Designing an antibody Fv against a MaoC family dehydratase

The target is a MaoC family dehydratase from Rummeliibacillus, possibly a single domain of it.

Target sequence: MKKFITAEEILHYAKISKDNASIHIDKRAAQNAGFERPIVHGMYLMGFAQSIYLKAHPHQWIRQYEMRFLHSLLVDQEIELDFDVQENFVQVCCSTLGQQSIALGTFYVKEWDS

Starting antibody: VH: EVQLQQSGTVLARPGTSVKMSCKASGYTFTKHSIHWVKQRPGQGLEWIGSINPEDGKTNYKQKFKGKAKLTAVTSASTAYMEVNSLTNEDSAVYYCTRQNVFGILDYWGQGTLVTVSA VL: DIQMTQTTSSLSASLGDRVTIGCRASQDIKLRLNWYQQKPDGAVRLLIYYSNALESGVPSRFSGSGSGTHFSLTISNLEQEDIGTYFCHQNRNSQTTFGSGTKLEIK

The predicted pose of the binder on its target:
């Protein structure tokens, strides 16, 4: 699935999560750190991937979830999520249209009993 | 530090079996599948199969079903591979390797050389 | 099964060269492509995972690129210790497979 992540979404996330580090919200701070634009929070990507998965699997819940962040992601950029269902877990890869790997995630899922 | 220590070189006769070991240390053995890989002299790497030490479930490449048997002893943190009905085509180095939580084979054993000759 | 093809079986290069090793998958594997180095003594290590992520402890002169069916490994400043055989590997599904390998020698 594809998603365009806007700077506005990240500013809103920063406010709600109280993670207001300037590298995520201020263009000059991001440029001083070597980025063209502010970068997306790793935890935003983690929550987004979880939300997309569970929307497609409403009868499941995530027992355990790990994510590794490989490269920084600029705001105002399109990403792609690729979910692969394995026997005991689900893997997700987050990448850009330039085909750079951004993050890897692994979910361990359970079915609802009742 | 993660380590996979494999058993030593085996000289075997055709028609016999060999059982080799892969002892893991430096991580929780039951949380990571172990994969086995064959390499004949001068050849590339060929995947044989995998075992999940938590439940003993295996997955084999079709050509190795019935030829290789993968087991694990969790109390010893050791995976085993048995290769039966040995022929010259089974002469190879056999590697064990660990699958991390993201599906990547990140640590490799040193390999076990098996030589089958009459 | 997904076939992994490395059409160059052997490659000879000079110290300091930029070397590119190719790999092709028989079907779309997206970014699920890894690179391994096998030293002359047989030791195997992970270099690159998910096409372009560098494994910890691997020198930055190694890089990977590609997606779908076409992938490459690049060594930007060849050193003596880079002698060995390089394998691509797909983990798109549980029937994981390796390429045939590309042997790299220093001339």
């Amino acid at each position: 699935m594809k998603k365009f992540i806007t700077a506005e979404e990240i500013l809103h996330y920063a406010k709600i999560s109280k993670d207001n580090a300037s590298i995520h919200i201020d263009k000059r701070a991001a440029q001083n750190a070597g980025f063209e634009r502010p970068i997306v929070h790793g935890m935003y990507l983690m929550g987004f991937a979880q939300s997309i998965y569970l929307k497609a699997h409403p009868h499941q819940w995530i027992r355990q979830y790990e994510m590794r962040f490989l490269h920084s992601l600029l705001v105002d950029q399109e990403i792609e999520l690729d979910f692969d269902v394995q026997e005991n877990f689900v893997q997700v890869c987050c990448s850009t249209l330039g085909q750079q790997s951004i993050a890897l995630g692994t979910f361990y899922v359970k079915e609802w009993d009742s | 530090e993660v380590q996979l220590q494999q058993s030593g070189t085996v000289l075997a006769r055709p028609g016999t079996s060999v059982k080799m070991s892969c002892k893991a240390s430096g991580y929780t053995f039951t949380k990571h599948s172990i994969h086995w890989v064959k390499q004949r002299p001068g050849q590339g790497l060929e995947w044989i199969g995998s075992i999940n030490p938590e439940d003993g479930k295996t997955n084999y490449k079709q050509k190795f079903k019935g030829k290789a048997k993968l087991t694990a002893v969790t109390s010893a943190s050791t995976a085993y591979m048995e290769v039966n009905s040995l022929t010259n085509e089974d002469s190879a180095v056999y590697y064990c390797t660990r699958q991390n939580v993201f599906g990547i084979l990140d640590y490799w054993g040193q390999g076990t050389l098996v030589t089958v000759s009459a | 099964d997904i076939q992994m093809t490395q059409t160059t079986s052997s490659l000879s290069a000079s110290l300091g060269d930029r070397v590119t090793i190719g790999c092709r998958a028989s079907q779309d594997i997206k970014l699920r492509l890894n690179w391994y180095q096998q030293k002359p003594d047989g030791a195997v290590r992970l270099l690159i995972y998910y096409s372009n992520a560098l494994e910890s402890g691997v020198p930055s002169r190694f890089s990977g690129s590609g997606s779908g069916t076409h992938f490459s490994l690049t060594i930007s400043n060849l050193e003596q210790e880079d002698i060995g055989t390089y394998f691509c590997h797909q983990n798109r599904n549980s029937q994981t497979t390796f390429g045939s390998g590309t042997k790299l020698e220093i001339k």

The site is a surface of strands and adjoining loops. It offers acidic Asp82, Asp84 and Glu87, basic Arg68, nonpolar Leu70, Cys93 and Leu104, and a polar stretch from Gln99 to Ser101. Antibody residues are marked heavy or light and numbered sequentially along each chain; unmarked residues are the target's. All structures and binding effects here are computed predictions, not measurements. Each step modifies the best design so far and is compared with it.

Step 1. What does light Lys30His/Tyr49Asp do? Result: The pair is computed to be strongly unfavorable and is dropped. Light Lys30 originally rests on Asp82, while light Tyr49 hydrogen-bonds to Arg68 and lies against Leu70 and Leu104. The variant has no reliable pose. Losing the aromatic ring may matter, but the mutations cannot be judged separately.

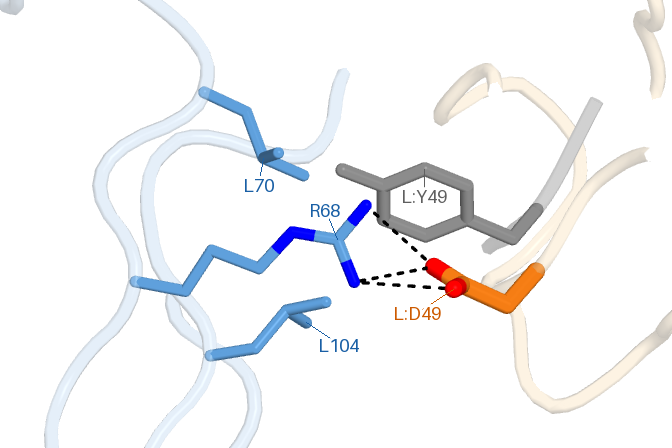
Light Tyr49Asp is shown with target Arg68, Leu70 and Leu104, the old side chain in gray, the new in orange and the target residues in blue. The close-ups each come from a single predicted structure, whose polar contacts are dashed; only those that persist from model to model count as bonds in the text.

Step 2. How does heavy Asp55Thr/Phe102Ile fare? Result: This variant is expected to be a much weaker binder and is not kept. Its placement is uncertain. Heavy Asp55 has no lasting contact, whereas heavy Phe102 covers Glu66, Met67, Arg68, Leu104 and Gly105 and makes a backbone hydrogen bond to Gln91. Branched isoleucine may be a poor substitute for that flat ring.

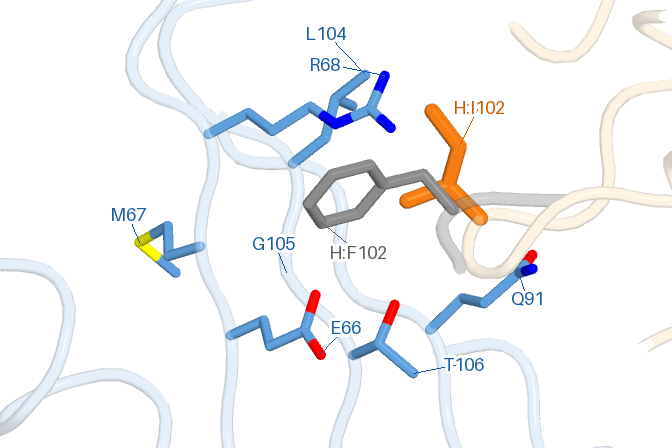
Heavy Phe102Ile is shown with target Met67, Arg68, Leu104 and Gly105.

Step 3. What follows from light Asn91Phe? Result: The mutation is computed to be favorable and is carried forward. Neither side chain at this CDR-L3 position steadily touches the target. Elsewhere, the heavy Val101 backbone gains a hydrogen bond to Gln91, light Leu31 meets Gly98, and light Asn52 meets Gln100. The effect is presumably indirect, perhaps through the arrangement of the loops.

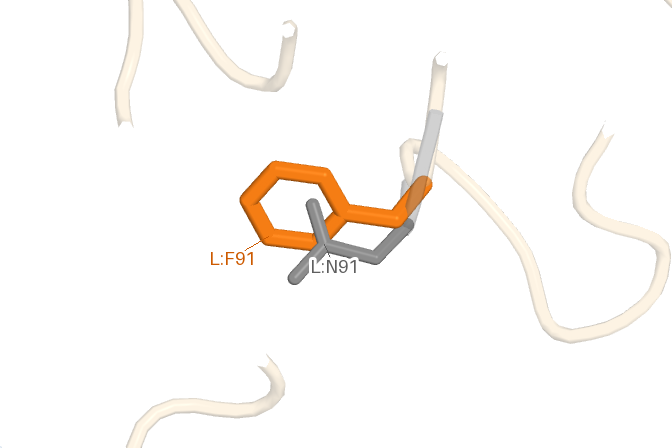
Light Asn91Phe is shown, with no target residue near enough to draw.

Step 4. What about heavy Asn100Asp with light Asn52Thr? Result: The design is expected to be a stronger binder, and both mutations stay. Heavy position 100 only grazes Arg68, before and after. Light Thr52 gives up asparagine's hydrogen bond to the Gln99 backbone but keeps the bonds to Ser101 and the contact with Gln100. The light Tyr50 backbone now bonds to Ser101 too. A closer polar fit could contribute, though neither mutation is tested alone.

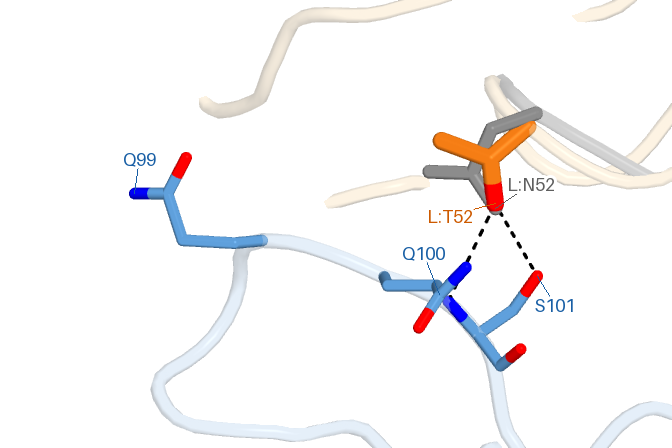
Light Asn52Thr is shown with target Gln99, Gln100 and Ser101.

Step 5. What is the effect of light Leu31Val? Result: It is computed to be unfavorable, so leucine remains. Light Leu31 reaches Gln99 and Ser101; the shorter valine touches Cys93 instead, and light Thr52 loses a hydrogen bond to Ser101. Leucine's length may help seat the polar stretch.

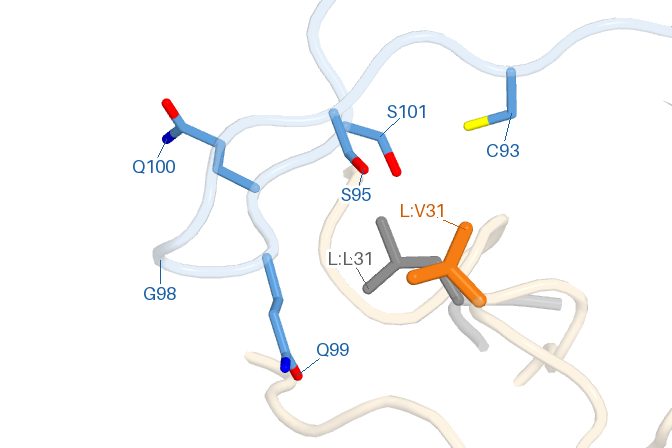
Light Leu31Val is shown with target Cys93, Gln99 and Ser101.

Step 6. How does heavy Gly103Ser with light Arg32Tyr/Tyr50Lys/Thr52Leu compare? Result: The set is computed to be strongly unfavorable and is discarded. Light Tyr32 still hydrogen-bonds to Asp82 but cannot make arginine's salt bridge. Light Lys50 keeps Leu104 while losing Cys93 and the backbone bond to Ser101, and light Leu52 trades hydrogen bonds for simple contact. Heavy Ser103, like glycine, scarcely reaches the target. The combined losses seem to outweigh new bonds from light Ser94 to Gln86.

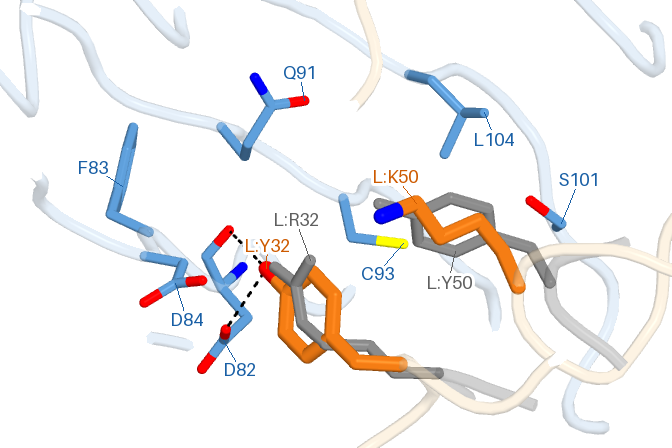
Light Arg32Tyr/Tyr50Lys is shown with target Asp82, Asp84, Cys93 and Leu104.

Step 7. What happens with light Tyr50Trp? Result: The variant is expected to be a weaker binder and is set aside. Tryptophan preserves the contacts with Cys93, Leu104 and Ser101, but the larger ring may shift its neighbors. Heavy Phe102 leaves Met67, and light Arg92 and Arg32 each lose a bond to Asp82. New salt bridges from light Lys30 to Asp82 and light Arg32 to Asp84 apparently do not compensate.

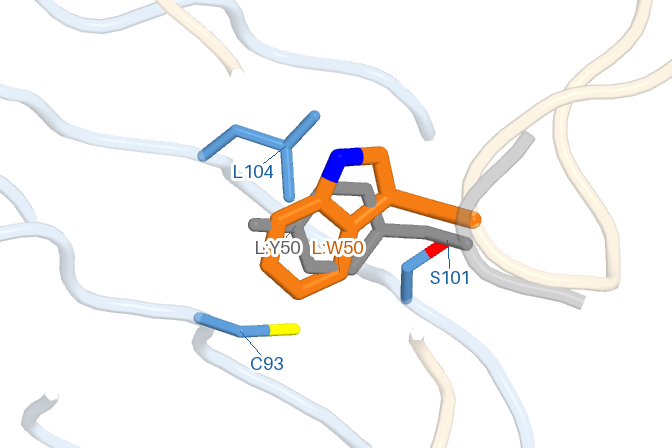
Light Tyr50Trp is shown with target Cys93, Ser101 and Leu104.

Step 8. What comes of light Thr52Val/Ala53Ser? Result: These mutations are computed to be unfavorable and are not retained. Valine has threonine's shape without its hydroxyl, and the bonds to Ser101 disappear. Light Ser53 only brushes Leu70, against which alanine sits snugly. Light Tyr49 also loses its bond to Arg68. Either mutation could be responsible.

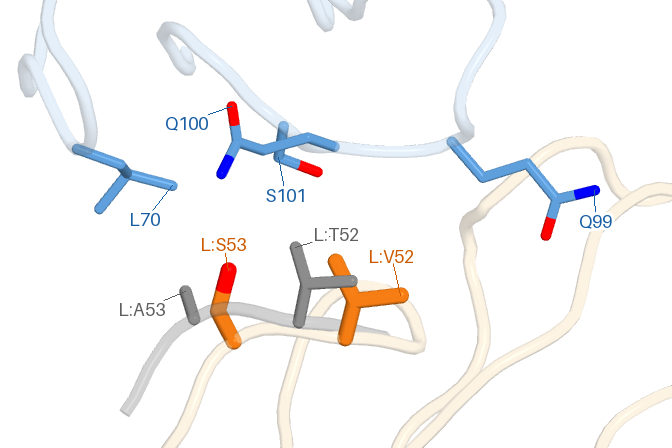
Light Thr52Val/Ala53Ser is shown with target Leu70, Gln100 and Ser101.

Step 9. What does heavy Phe102Ser do? Result: A much weaker binder is expected, and phenylalanine stays. The ring spans Met67, Arg68, Leu104 and Gly105; with small, polar serine, no dependable complex emerges. As a lone mutation, this suggests that the ring anchors CDR-H3.

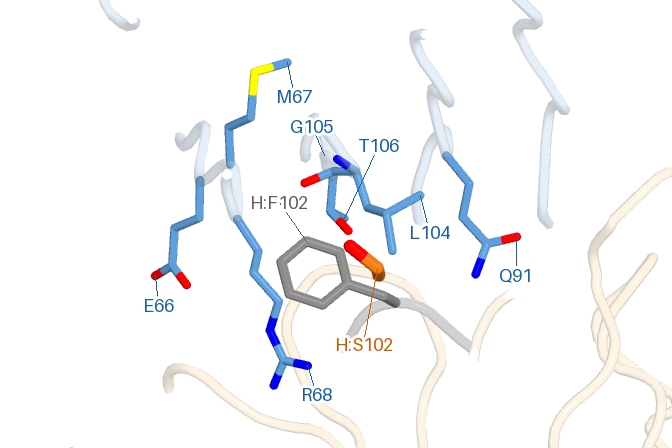
Heavy Phe102Ser is shown with target Met67, Arg68, Leu104 and Gly105.

Step 10. How does light Ala53Gly fare? Result: The mutation is computed to be unfavorable and is dropped. Without the methyl group, contact with Leu70 becomes marginal and the light Tyr49 bond to Arg68 is lost, as in step 8. A small nonpolar side chain seems to steady this patch.

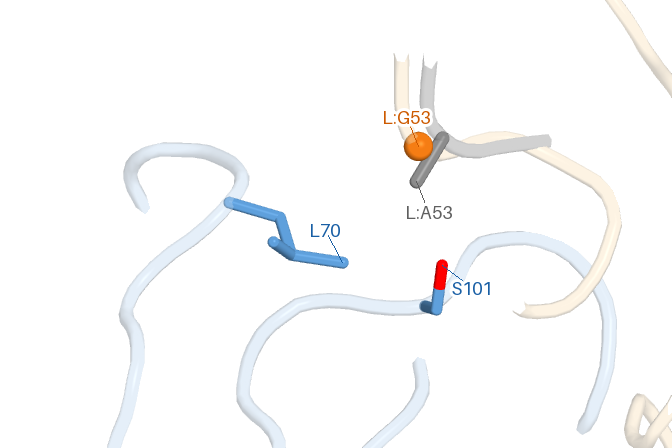
Light Ala53Gly is shown with target Leu70 and Ser101.

Step 11. What about heavy Phe102Leu/Gly103Leu/Ile104Pro with light Tyr49Asn? Result: The variant is expected to be a far weaker binder and is abandoned. Its pose is unresolved. Both rings that contact Arg68 and Leu104 are removed, a plausible cause. Heavy Gly103 and Ile104 have little or no target contact, but leucine and proline could reshape their loop.

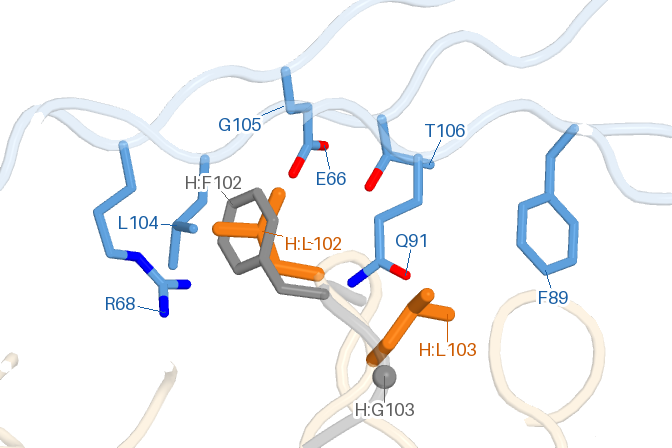
Heavy Phe102Leu/Gly103Leu is shown with target Arg68, Gln91 and Leu104.

Step 12. What follows from light Leu31Met/Arg32Leu/Tyr49His/Arg92Lys? Result: The combination is computed to be highly unfavorable and is not kept. It replaces both arginines that pair with Asp82, along with residues touching Gln99, Ser101, Arg68 and Leu70. Leucine cannot form a salt bridge, but without a trustworthy pose no single cause can be assigned.

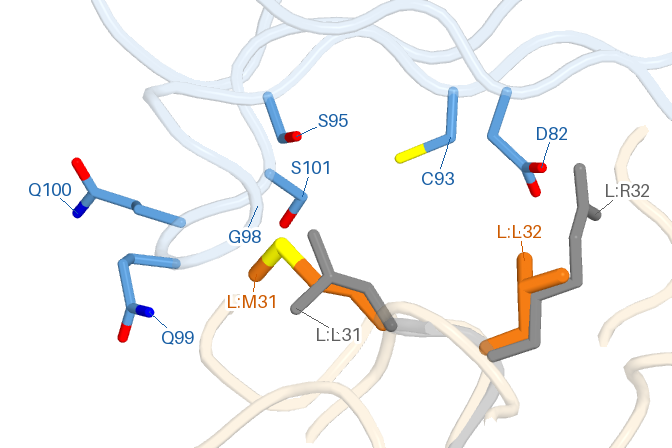
Light Arg32Leu/Leu31Met, laid onto the earlier design's pose, is shown with target Asp82, Gln99 and Ser101.

Step 13. How does heavy Val101Pro/Gly103Glu with light Arg32Tyr/Tyr50Ala compare? Result: It is expected to be a much weaker binder and is discarded. No clear binding mode is found. The heavy Val101 backbone bonds to Gln91 and Thr106, and proline lacks a backbone NH to donate. The variant also gives up a positive charge at Asp82 and the ring on Cys93 and Leu104, while adding an acid near Gln91. Any of these may contribute.

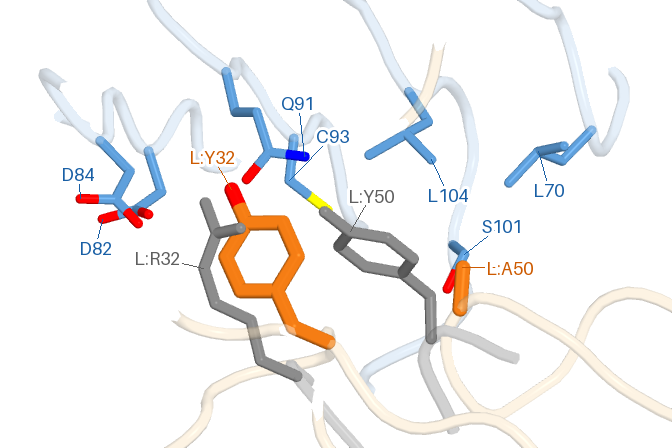
Light Arg32Tyr/Tyr50Ala is shown with target Asp82, Asp84, Cys93 and Leu104.

Step 14. What happens with heavy Gly103Asp and light Thr52Asn/Ala53Ile/Arg92His? Result: The set is computed to be strongly unfavorable and is left behind. The antibody cannot be placed with confidence. Light Asn52 bonded to Ser101 in earlier designs, so the others are likelier causes: isoleucine may crowd Leu70, mostly neutral histidine is a poor partner for Asp82, and aspartate may disturb CDR-H3.

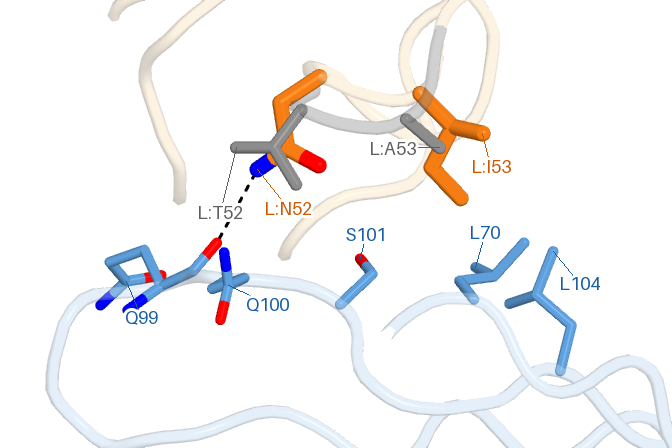
Light Thr52Asn/Ala53Ile is shown with target Leu70, Gln100 and Ser101.

Step 15. What comes of heavy Ser33Phe/Asp55Asn with light Gln95Arg/Thr96Asn? Result: This design is expected to be a stronger binder and becomes the best design so far. None of the replaced residues steadily contacts the target, and among the new ones only heavy Phe33 does, settling against Phe89. Asp84 gains a salt bridge from light Arg32 and a hydrogen bond from the light Asn93 backbone. The aromatic pairing is a plausible contributor, but the gain belongs to the whole set.

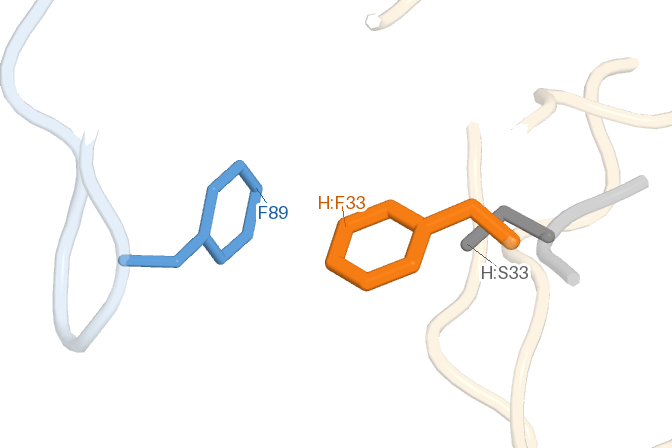
Heavy Ser33Phe is shown with target Phe89.

Step 16. What is the effect of heavy Asp100Glu? Result: It is computed to be unfavorable, and aspartate remains. The longer glutamate forms a salt bridge with Arg68, which aspartate hardly touches. However, heavy Val101 loses its backbone bond to Thr106 and heavy Phe102 leaves Met67. The new ion pair may pull CDR-H3 out of position.

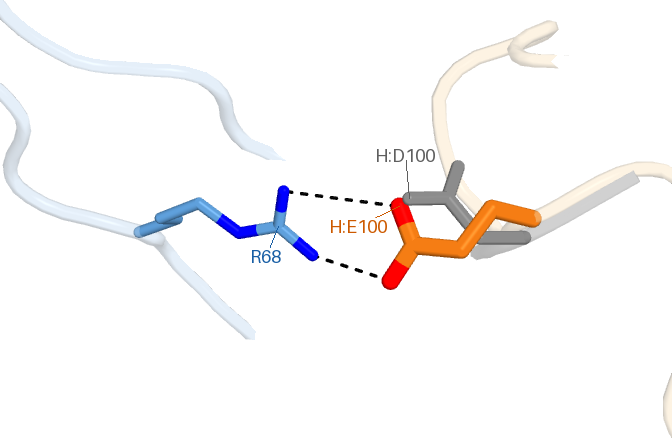
Heavy Asp100Glu is shown with target Arg68.

Step 17. What does light Tyr49Lys/Tyr50His do? Result: The pair is computed to be strongly unfavorable and is not adopted. Light Lys49 puts a positive charge beside Arg68 and loses tyrosine's hydrogen bond and leucine contacts. Light His50 still touches Cys93 and Leu104 but no longer bonds to Ser101. Light Leu31, Thr52 and Ala53 lose contacts too. Charge repulsion probably adds to the poorer fit.

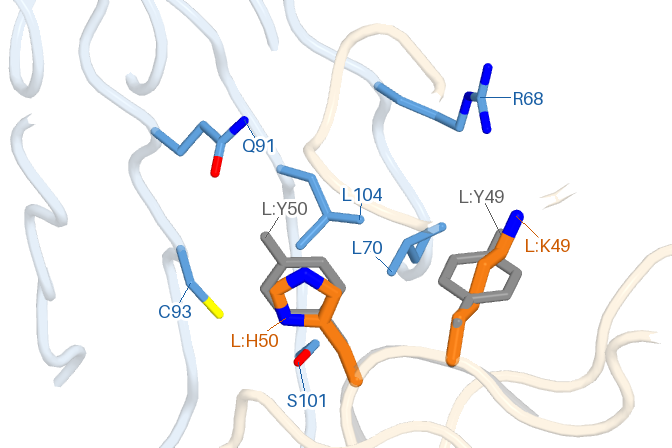
Light Tyr49Lys/Tyr50His is shown with target Arg68, Leu70, Cys93 and Leu104.

The best design overall comes from step 15 and carries heavy Ser33Phe/Asp55Asn/Asn100Asp and light Asn52Thr/Asn91Phe/Gln95Arg/Thr96Asn. It is expected to be a much stronger binder than the start, and its interface is predicted with confidence.

Final antibody: VH: EVQLQQSGTVLARPGTSVKMSCKASGYTFTKHFIHWVKQRPGQGLEWIGSINPENGKTNYKQKFKGKAKLTAVTSASTAYMEVNSLTNEDSAVYYCTRQDVFGILDYWGQGTLVTVSA VL: DIQMTQTTSSLSASLGDRVTIGCRASQDIKLRLNWYQQKPDGAVRLLIYYSTALESGVPSRFSGSGSGTHFSLTISNLEQEDIGTYFCHQFRNSRNTFGSGTKLEIK

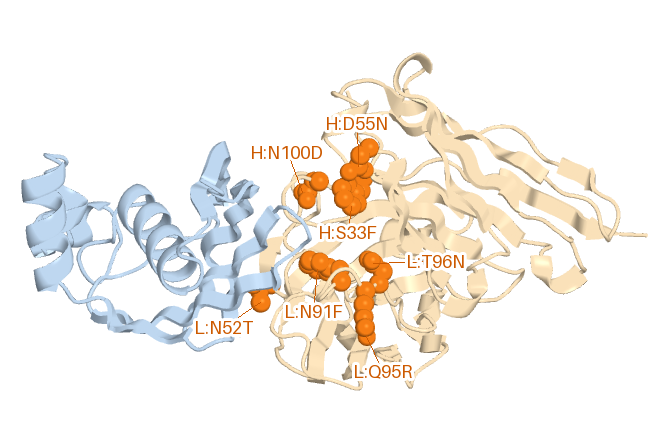
The final complex is shown with the target in pale blue, the binder in pale orange and side chains differing from the start as orange spheres.

What does this target want from a binder? The predictions favor aromatic rings around Arg68, Cys93 and Leu104: phenylalanine at heavy 102 and tyrosines at light 49 and 50. Heavy Phe33 adds a ring against Phe89, though it is never tested alone. The acidic residues are met by positive side chains, with light Arg32 and Arg92 at Asp82, light Arg32 also at Asp84, light Lys30 at Glu80 and heavy Lys57 at Glu87. Along Gln99 to Ser101, the models prefer leucine at light 31 and a small hydrogen-bonding residue such as threonine at light 52. Alanine at light 53 suits Leu70, and phenylalanine at light 91 appears to help indirectly.

The predictions argue against removing those rings, enlarging light Tyr50, trimming light Leu31 or Ala53, or placing a positive charge beside Arg68. They also favor leaving the heavy Val101 backbone bonded to Gln91 and Thr106, even over a new salt bridge. Every variant replacing heavy Gly103 fares poorly, but always alongside other mutations, so the need for glycine there remains uncertain.